# A helical minibinder on a Bacteroidota ferredoxin

The starting design was a 67-residue minibinder that set two helices and their connecting loop against a ferredoxin from Bacteroidota. All structures here were modeled, and the binding outcomes are predictions drawn from those models.

Target: MAILITDECTNCGACQVECPTTAIYEGGEEWCWADGTRLTGHVKLPDGSVMIAEMPRAPLAPDHFYIVPGKCTECVGFHEEPQCAAVCPVDCCVSDPNYPEAHEELLQKARWLHQSENPFGANAATRKDKTGANTDGCGCGGKPKK

Starting binder: NELLIEGVRVMVRYLRRMGLRPYSAGRGFRVADFIRRFRAWLKRNPRASEEEAERAAMRIVRELINQ

Predicted complex (target, then binder):
């Protein structure tokens, strides 16, 4: 099921820090598909429409943290359980019963968002290592001719 | 409750200032571990001031980052 943040949010930011897919944003902050994903350039959404991954999109909430449903995998592919719910001090990160998503759907979503390859075995733990993963430029056309 | 929330804010503010991106499976820092340790500290220190709690939160986050 999709995770949503209720208006009980205290704006502490714990959920955003722990989110492995950059699905969580501050209130009023614009978001995009490219943040924290391998999506770049033109992207075909499940409904068949095409969009630009880097295009800024309007915030989903003006004054509290929010989760972009299409970017949330409920941590499938990264952890065994949703970390935002596990760390929220006021338990405002809850399942949305109107948007059921089976485990297999979440796994396919994780693959679509993060790589055509297995994201669990890719050893993509280079968040604080600044060794310049330019060869990981799958969003840059894959050639260094820029 | 309120001290817990304030301690969480201290931790988040520190991570953001340090430029730590929280999405890697190989990350050594877990927010759940911070919360568990900080709750335990609050339970041992029920009369702690807000300033004391914030210092404890900062100590815990540094310990977890350096583990």
């Amino acid at each position: 099921m999709a995770i949503l943040i209720t208006d009980e949010c205290t704006n502490c930011g714990a959920c955003q820090v722990e989110c492995p897919t950059t699905a969580i944003y501050e209130g009023g902050e614009e978001w995009c598909w490219a943040d924290g994903t391998r999506l770049t350039g033109h992207v075909k959404l499940p409904d068949g429409s095409v969009m630009i991954a880097e295009m800024p999109r309007a915030p989903l909430a003006p004054d509290h943290f929010y989760i972009v449903p299409g970017k949330c995998t409920e941590c499938v592919g990264f952890h065994e359980e949703p970390q935002c719910a596990a760390v929220c001090p006021v338990d405002c990160c809850v399942s949305d019963p109107n948007y059921p998503e089976a485990h297999e759907e979440l796994l396919q979503k994780a693959r679509w968002l993060h790589q055509s390859e297995n994201p669990f075995g890719a050893n993509a733990a280079t968040r604080k290592d600044k060794t310049g993963a330019n060869t990981d430029g799958c969003g840059c056309g894959g050639k260094p001719k820029k | 409750n309120e001290l817990l929330i304030e301690g969480v804010r201290v931790m988040v503010r520190y991570l953001r200032r340090m430029g730590l991106r929280p999405y890697s499976a190989g990350r050594g820092f877990r927010v759940a571990d911070f919360i568990r340790r900080f709750r335990a500290w609050l339970k041992r220190n029920p009369r702690a001031s807000e300033e004391e709690a914030e210092r404890a939160a900062m100590r815990i986050v540094r310990e977890l980052i350096n583990q």

The binder's first helix lay along the target's Thr10 to Val17 stretch and touched its Pro89. From the loop, Arg30 paired with target Glu18, while Val31 and Ile35 in the second helix rested on target Val87. Each variant was compared with the baseline, the best design up to that point.

## The first helix and the connecting loop

Together, p.Arg9Asn, p.Val12Leu and p.Ala32Gly severely compromised predicted affinity. Binder Arg9 had hydrogen-bonded to the target's Thr10 backbone and lain against Cys12, while Val12 covered target Gly13 and Val17. The variant found no reliable placement, so the cause stayed unresolved.

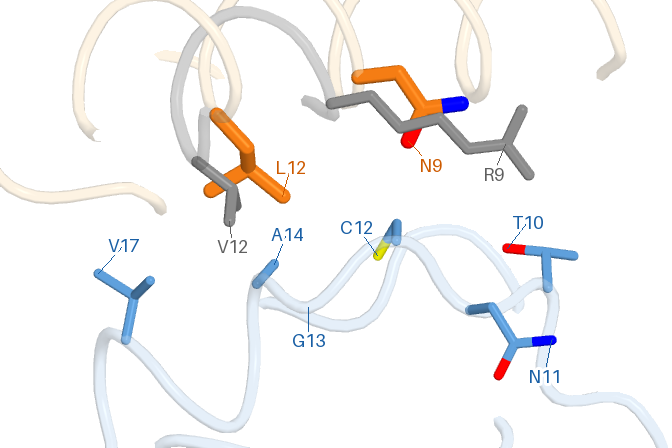
The p.Val12Leu and p.Arg9Asn sites near target Thr10, Cys12, Gly13 and Val17, with old side chains gray, new ones orange and target residues blue. Each close-up shows one of several predicted models, with close polar atoms joined by dashes; the text counts only contacts that most of the models share.

With p.Arg27Asp and p.Arg30Ser, predicted binding deteriorated. Binder Arg27 had no stable contact, but Arg30 had engaged target Glu18 and Gln83. The new pose was uncertain, though removing positive charge and adding an acid near a glutamate would plausibly be costly.

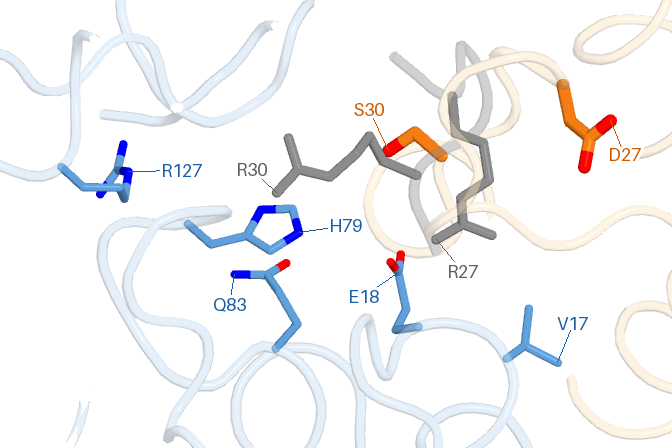
The p.Arg30Ser and p.Arg27Asp sites near target Glu18, His79 and Gln83.

After p.Arg16Leu and p.Arg27Ile, the modeled interface was about as stable as before. Binder Leu16 traded polar links to target Gln16 and Glu26 for packing on Val17, and Ile27 stayed unengaged. As the pose shifted, binder Tyr23 gained a hydrogen bond to target His79 and Arg30 lost its bond to Gln83, so the changes may have balanced.

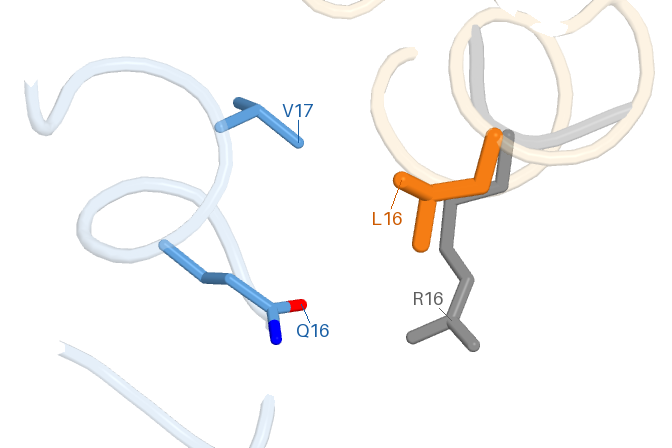
The p.Arg16Leu site near target Gln16 and Val17, with the old binder laid onto the new pose.

The effect of p.Arg9Phe, p.Val12Thr and p.Val31Arg was much weaker predicted binding, and no dependable pose emerged. Binder Val31 had nestled among target Val17, Glu18 and Val87, probably a poor place for a long, charged side chain. Phenylalanine also could not reproduce Arg9's side-chain hydrogen bond.

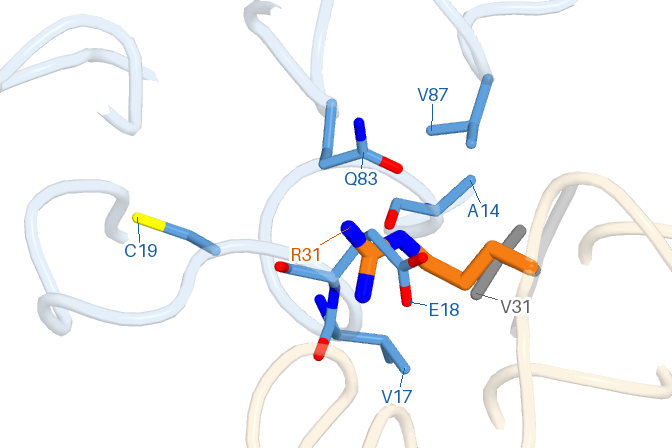
The p.Val31Arg site near target Val17, Glu18 and Val87, with the variant laid onto the earlier pose.

Under p.Arg16Tyr and p.Tyr23Ile, computed affinity hardly moved. In a shifted pose, binder Tyr16 kept a hydrogen bond to target Gln16, and Ile23 still covered target Pro20. Binder Arg16's salt bridge to target Glu26 again looked dispensable.

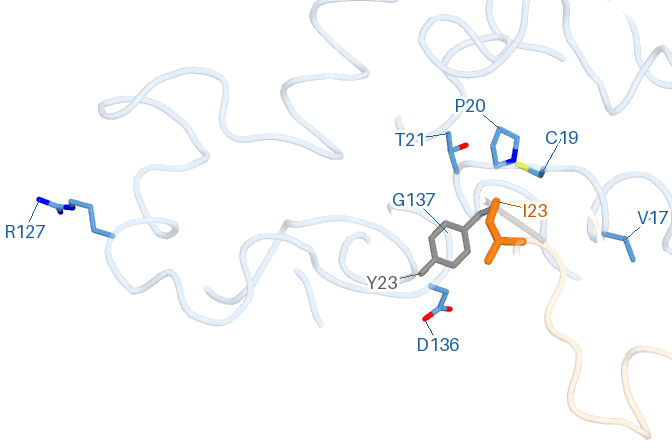
The p.Tyr23Ile site near target Val17, Cys19 and Pro20.

The p.Val8Ile and p.Pro22Arg changes helped predicted binding. Binder Ile8 kept target Cys12 and reached Pro89 in place of Ala14. Where proline had touched target Val17, binder Arg22 extended along Gln16 and Thr22 to hydrogen-bond with the Ile24 backbone. Binder Tyr23 gained bonds to the target's Val17 backbone and His79, although Val12 left Val17. Longer reach may explain the gain, and both mutations entered the baseline.

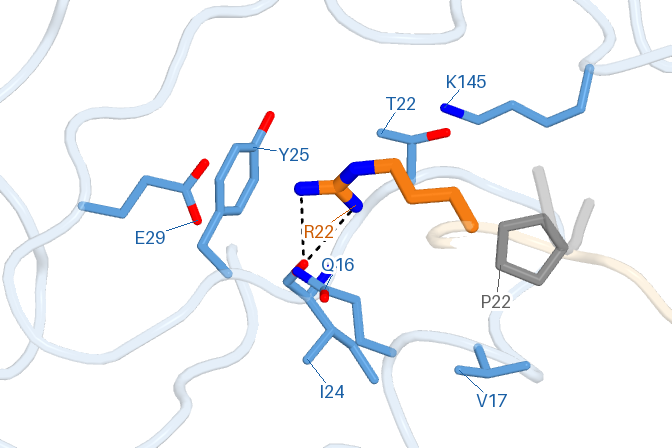
The p.Pro22Arg site near target Gln16, Thr22 and Ile24.

## The loop and its flanking helices

The p.Arg22Glu and p.Tyr23Arg mutations compromised predicted affinity. Neither new residue held onto the target, so the binder's links to target Ile24, Cys19, Pro20 and His79 from these positions vanished. Glutamate cannot donate a hydrogen bond to a backbone carbonyl, and arginine may suit the proline surface poorly.

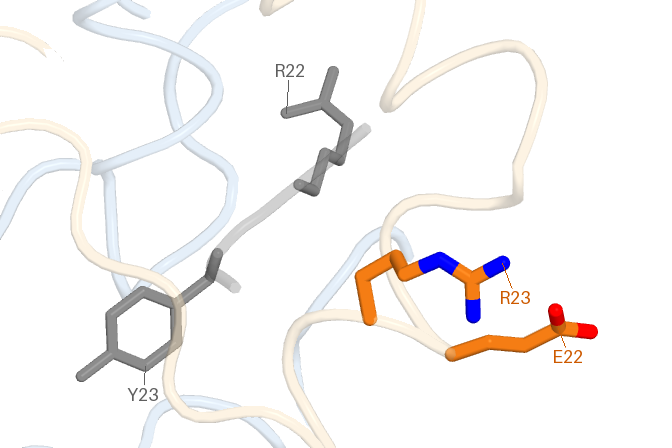
The p.Tyr23Arg and p.Arg22Glu sites, with the old binder laid onto the new pose and no target residue close enough to draw.

When p.Arg22Glu was paired with p.Val31Tyr, predicted binding deteriorated sharply, and the binder had no convincing pose. The greater loss than in the preceding variant suggested that tyrosine was too large for valine's niche between target Val17 and Val87.

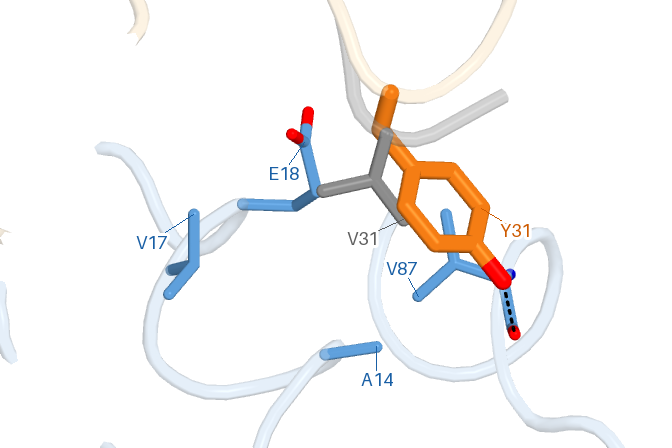
The p.Val31Tyr site near target Ala14, Val17, Glu18 and Val87.

The modeled interface after p.Leu4Asn and p.Arg27Leu was far less stable, with no trustworthy placement. Binder Leu4 had rested on target Pro89, a nonpolar surface less suited to asparagine. Since binder position 27 had earlier accepted isoleucine, suspicion fell on position 4, without proof.

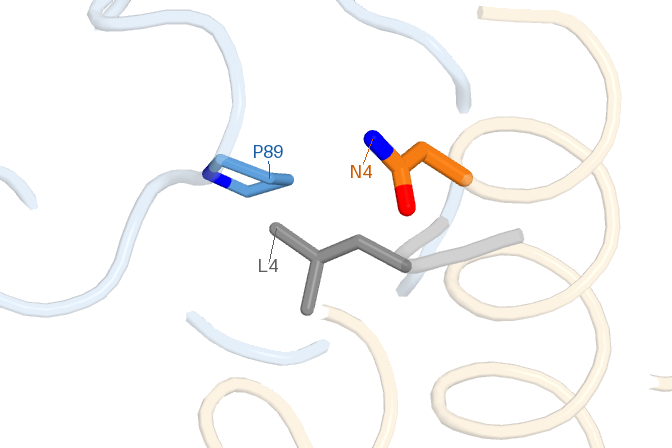
The p.Leu4Asn site beside target Pro89, with the variant laid onto the earlier pose.

With p.Arg22Lys, p.Phe29Tyr and p.Arg30Met, binding was predicted to get weaker. Binder Tyr29 newly engaged target His79 and Gln83, but Lys22 held none of arginine's contacts and Met30 only grazed target Glu18. Binder Leu4 also left target Pro89. Positive charge alone apparently did not suffice at position 22.

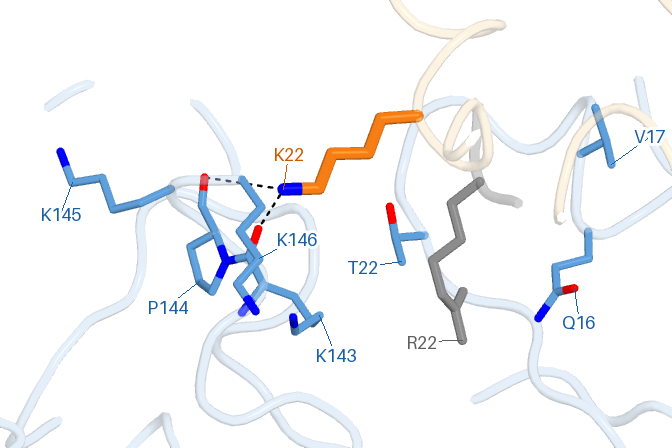
The p.Arg22Lys site near target Gln16, Val17 and Thr22.

Under p.Asn1Gln, p.Arg9Pro and p.Ala32Met, computed affinity fell steeply. Binder residue 1 stayed free, and Met32 gained packing on target Ala86 and Val87. However, binder Pro9 lost arginine's contacts, and Ile5 came away from target Thr10 and Pro89. Proline, which lacks a backbone NH, may have disrupted the first helix.

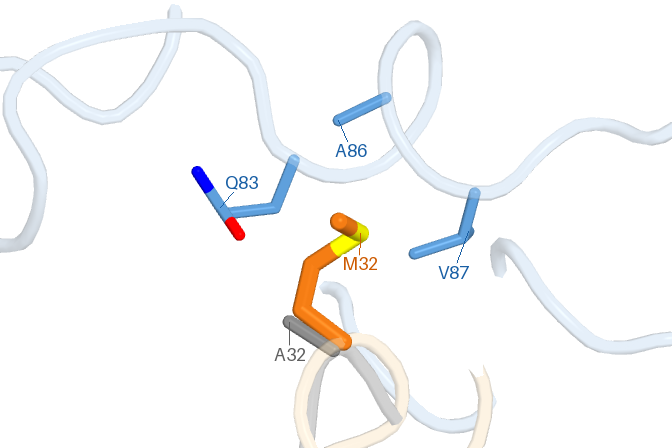
The p.Ala32Met site near target Gln83, Ala86 and Val87, with the old binder laid onto the new pose.

The combination of p.Ile5Lys, p.Arg9Glu and p.Val31Trp badly hurt predicted binding and left the pose undefined. It put charge on the binder's contact with target Thr10 and Pro89, removed Arg9's hydrogen-bond donor and placed a bulky ring in valine's niche. Any of these could have been responsible.

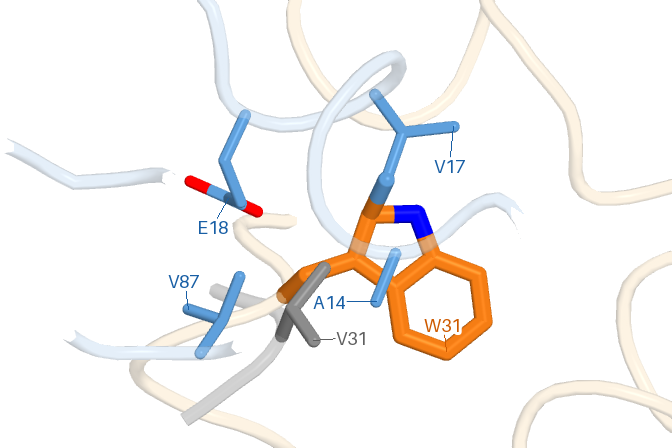
The p.Val31Trp site near target Ala14, Val17, Glu18 and Val87.

## The acidic patches and the surface around target Val17

The p.Arg21Gln and p.Arg30Ile mutations reduced predicted affinity. The binder's arginines had formed salt bridges with target Glu29 and Glu18, respectively, whereas their neutral replacements merely brushed the surface. Extra packing from binder Val12, Tyr23 and Val31 apparently did not compensate.

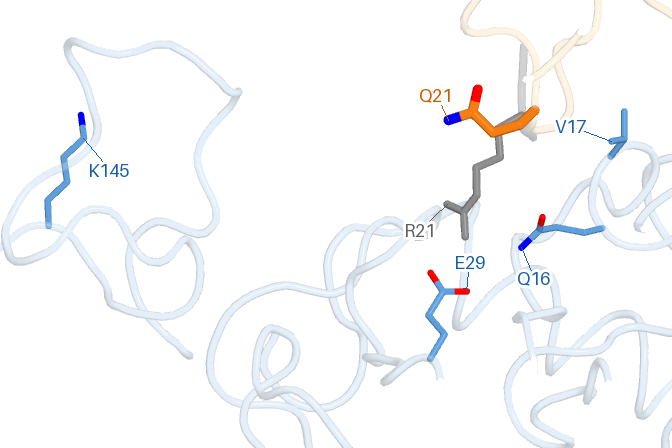
The p.Arg21Gln site near target Gln16, Val17 and Glu29.

With p.Arg16Ser, p.Ser24Ala and p.Arg30Val, modeled binding deteriorated. Binder Ala24 preserved the backbone hydrogen bond to target Val17, but Ser16 lost contact and Val30 scarcely reached target Glu18. Given the earlier tolerance at position 16, losing Arg30 seemed the likelier cause.

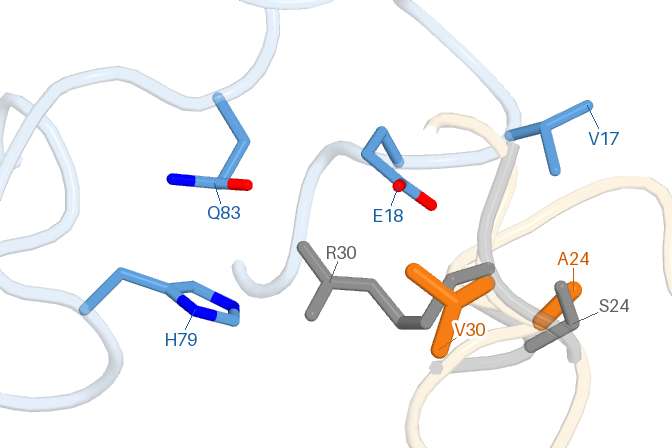
The p.Arg30Val and p.Ser24Ala sites near target Val17, Glu18 and Gln83.

After p.Asn1Glu and p.Val31Ala, the predicted interface was less stable. Binder residue 1 touched nothing consistently in either form. Ala31 kept its backbone bond to target Glu18 but no longer reached Val17 or Val87, suggesting that this niche could be underfilled as well as overfilled.

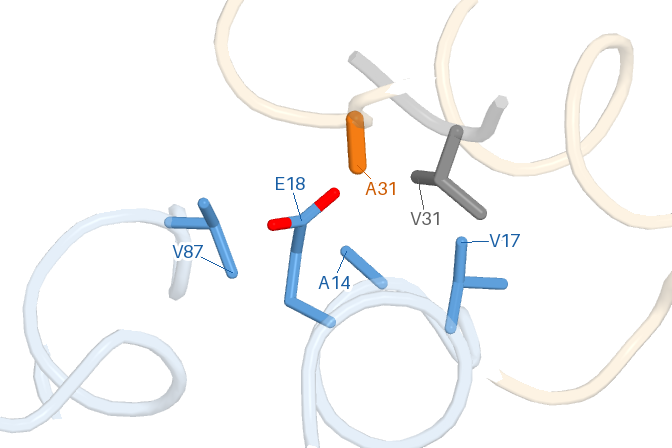
The p.Val31Ala site near target Val17, Glu18 and Val87.

## The surfaces around target Cys12 and Pro89

The effect of p.Ile8Trp, p.Arg21Leu and p.Arg22His was weaker predicted binding. Binder Trp8 retained target Cys12 and Pro89 and added a hydrogen bond to the Val87 backbone. However, binder Leu21 lost the salt bridge to target Glu29, and His22 lost the bond to Ile24. The pose shifted, and the loop's losses may have outweighed anything tryptophan offered.

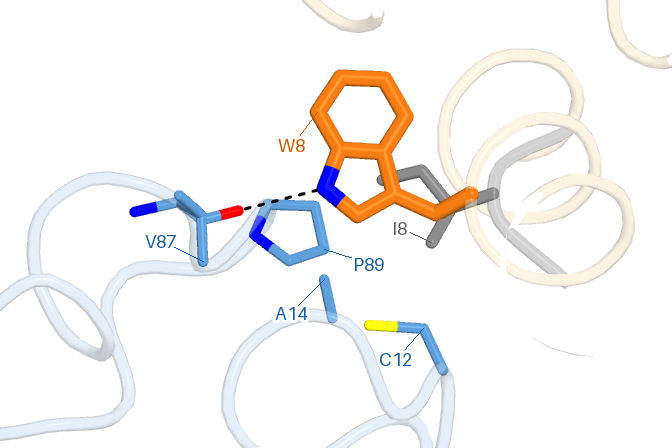
The p.Ile8Trp site near target Cys12, Val87 and Pro89.

Under p.Val12Tyr, p.Ala32Leu and p.Ala57Gly, computed affinity rose markedly. Binder Val12 had touched only target Gly13, whereas tyrosine spread across Cys12, Gly13, Gln16, Val17, Glu26 and Phe65, hydrogen-bonding to Gln16 and Glu26. Binder Leu32 packed against target Val87, which alanine had only grazed, while Gly57 stayed off the interface.

Elsewhere, binder Arg21 gained a salt bridge to target Glu26 and Arg27 bonded to the Val17 backbone, while Leu4 left target Pro89 and Arg16 and Tyr23 lost their bonds to Gln16 and Val17, respectively. Tyrosine's broad ring and polar tip offered an appealing explanation, but its contribution was not isolated. All three mutations joined the baseline.

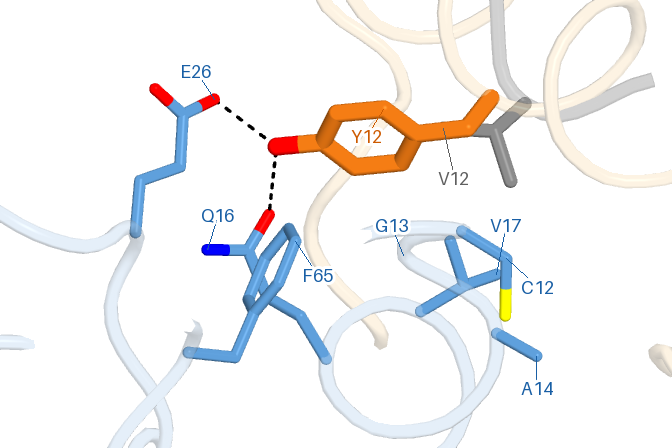
The p.Val12Tyr site near target Cys12, Gly13, Gln16, Val17, Glu26 and Phe65.

The p.Ile5Leu, p.Leu15Met and p.Ala25Ile changes greatly hurt predicted binding. Binder Leu5 kept target Pro89 but lost Thr10, and Met15 stayed on target Val17. In a shifted pose, binder Ile25 settled on target Pro20, while Tyr23 lost Cys19, Pro20 and His79. The added bulk may have displaced that tyrosine.

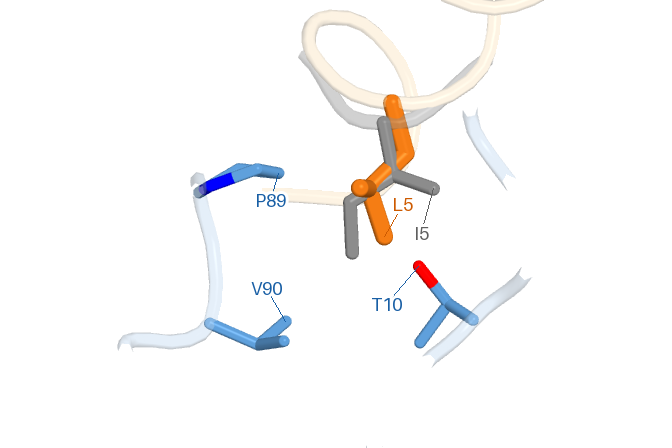
The p.Ile5Leu site near target Thr10, Pro89 and Val90.

## The interface as a whole

The best design carried p.Val8Ile, p.Val12Tyr, p.Pro22Arg, p.Ala32Leu and p.Ala57Gly. Its interface was confidently modeled, and it was predicted to bind far better than the starting design.

Final binder: NELLIEGIRVMYRYLRRMGLRRYSAGRGFRVLDFIRRFRAWLKRNPRASEEEAERAGMRIVRELINQ

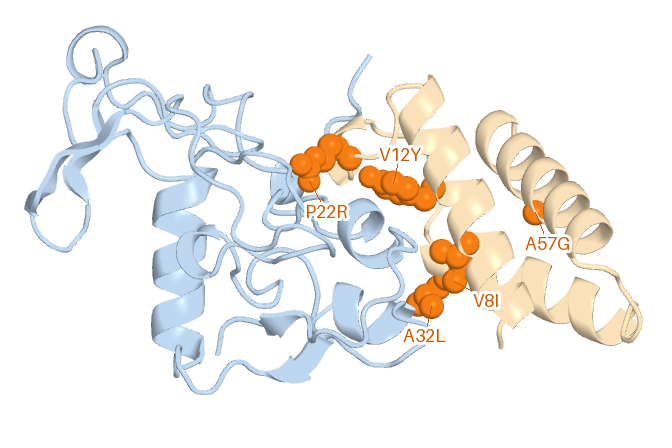
The whole final complex, with the target pale blue, the binder pale orange and side chains differing from the start as orange spheres.

Because mutations came in groups, individual preferences remained inferences. On the binder's first helix, the predictions favored isoleucines at 5 and 8 against target Pro89, Arg9 reaching the target's Thr10 backbone, and tyrosine at 12 spanning target Cys12 to Glu26. On the second helix, they favored a compact valine at 31, with nonpolar Leu32 and Ile35 covering target Val87.

In the loop, they favored arginines at 21, 22 and 30, facing the target's Glu26 and Glu29, its Ile24 backbone and its Glu18, respectively, along with a hydrophobic residue at 23 over target Pro20. Binder positions 16 and 27 tolerated nonpolar replacements in the starting design. The predictions argued against replacing Arg9, Arg22 or Arg30, making position 31 much larger or smaller, and putting polar residues against target Pro89 or extra bulk beside binder Tyr23.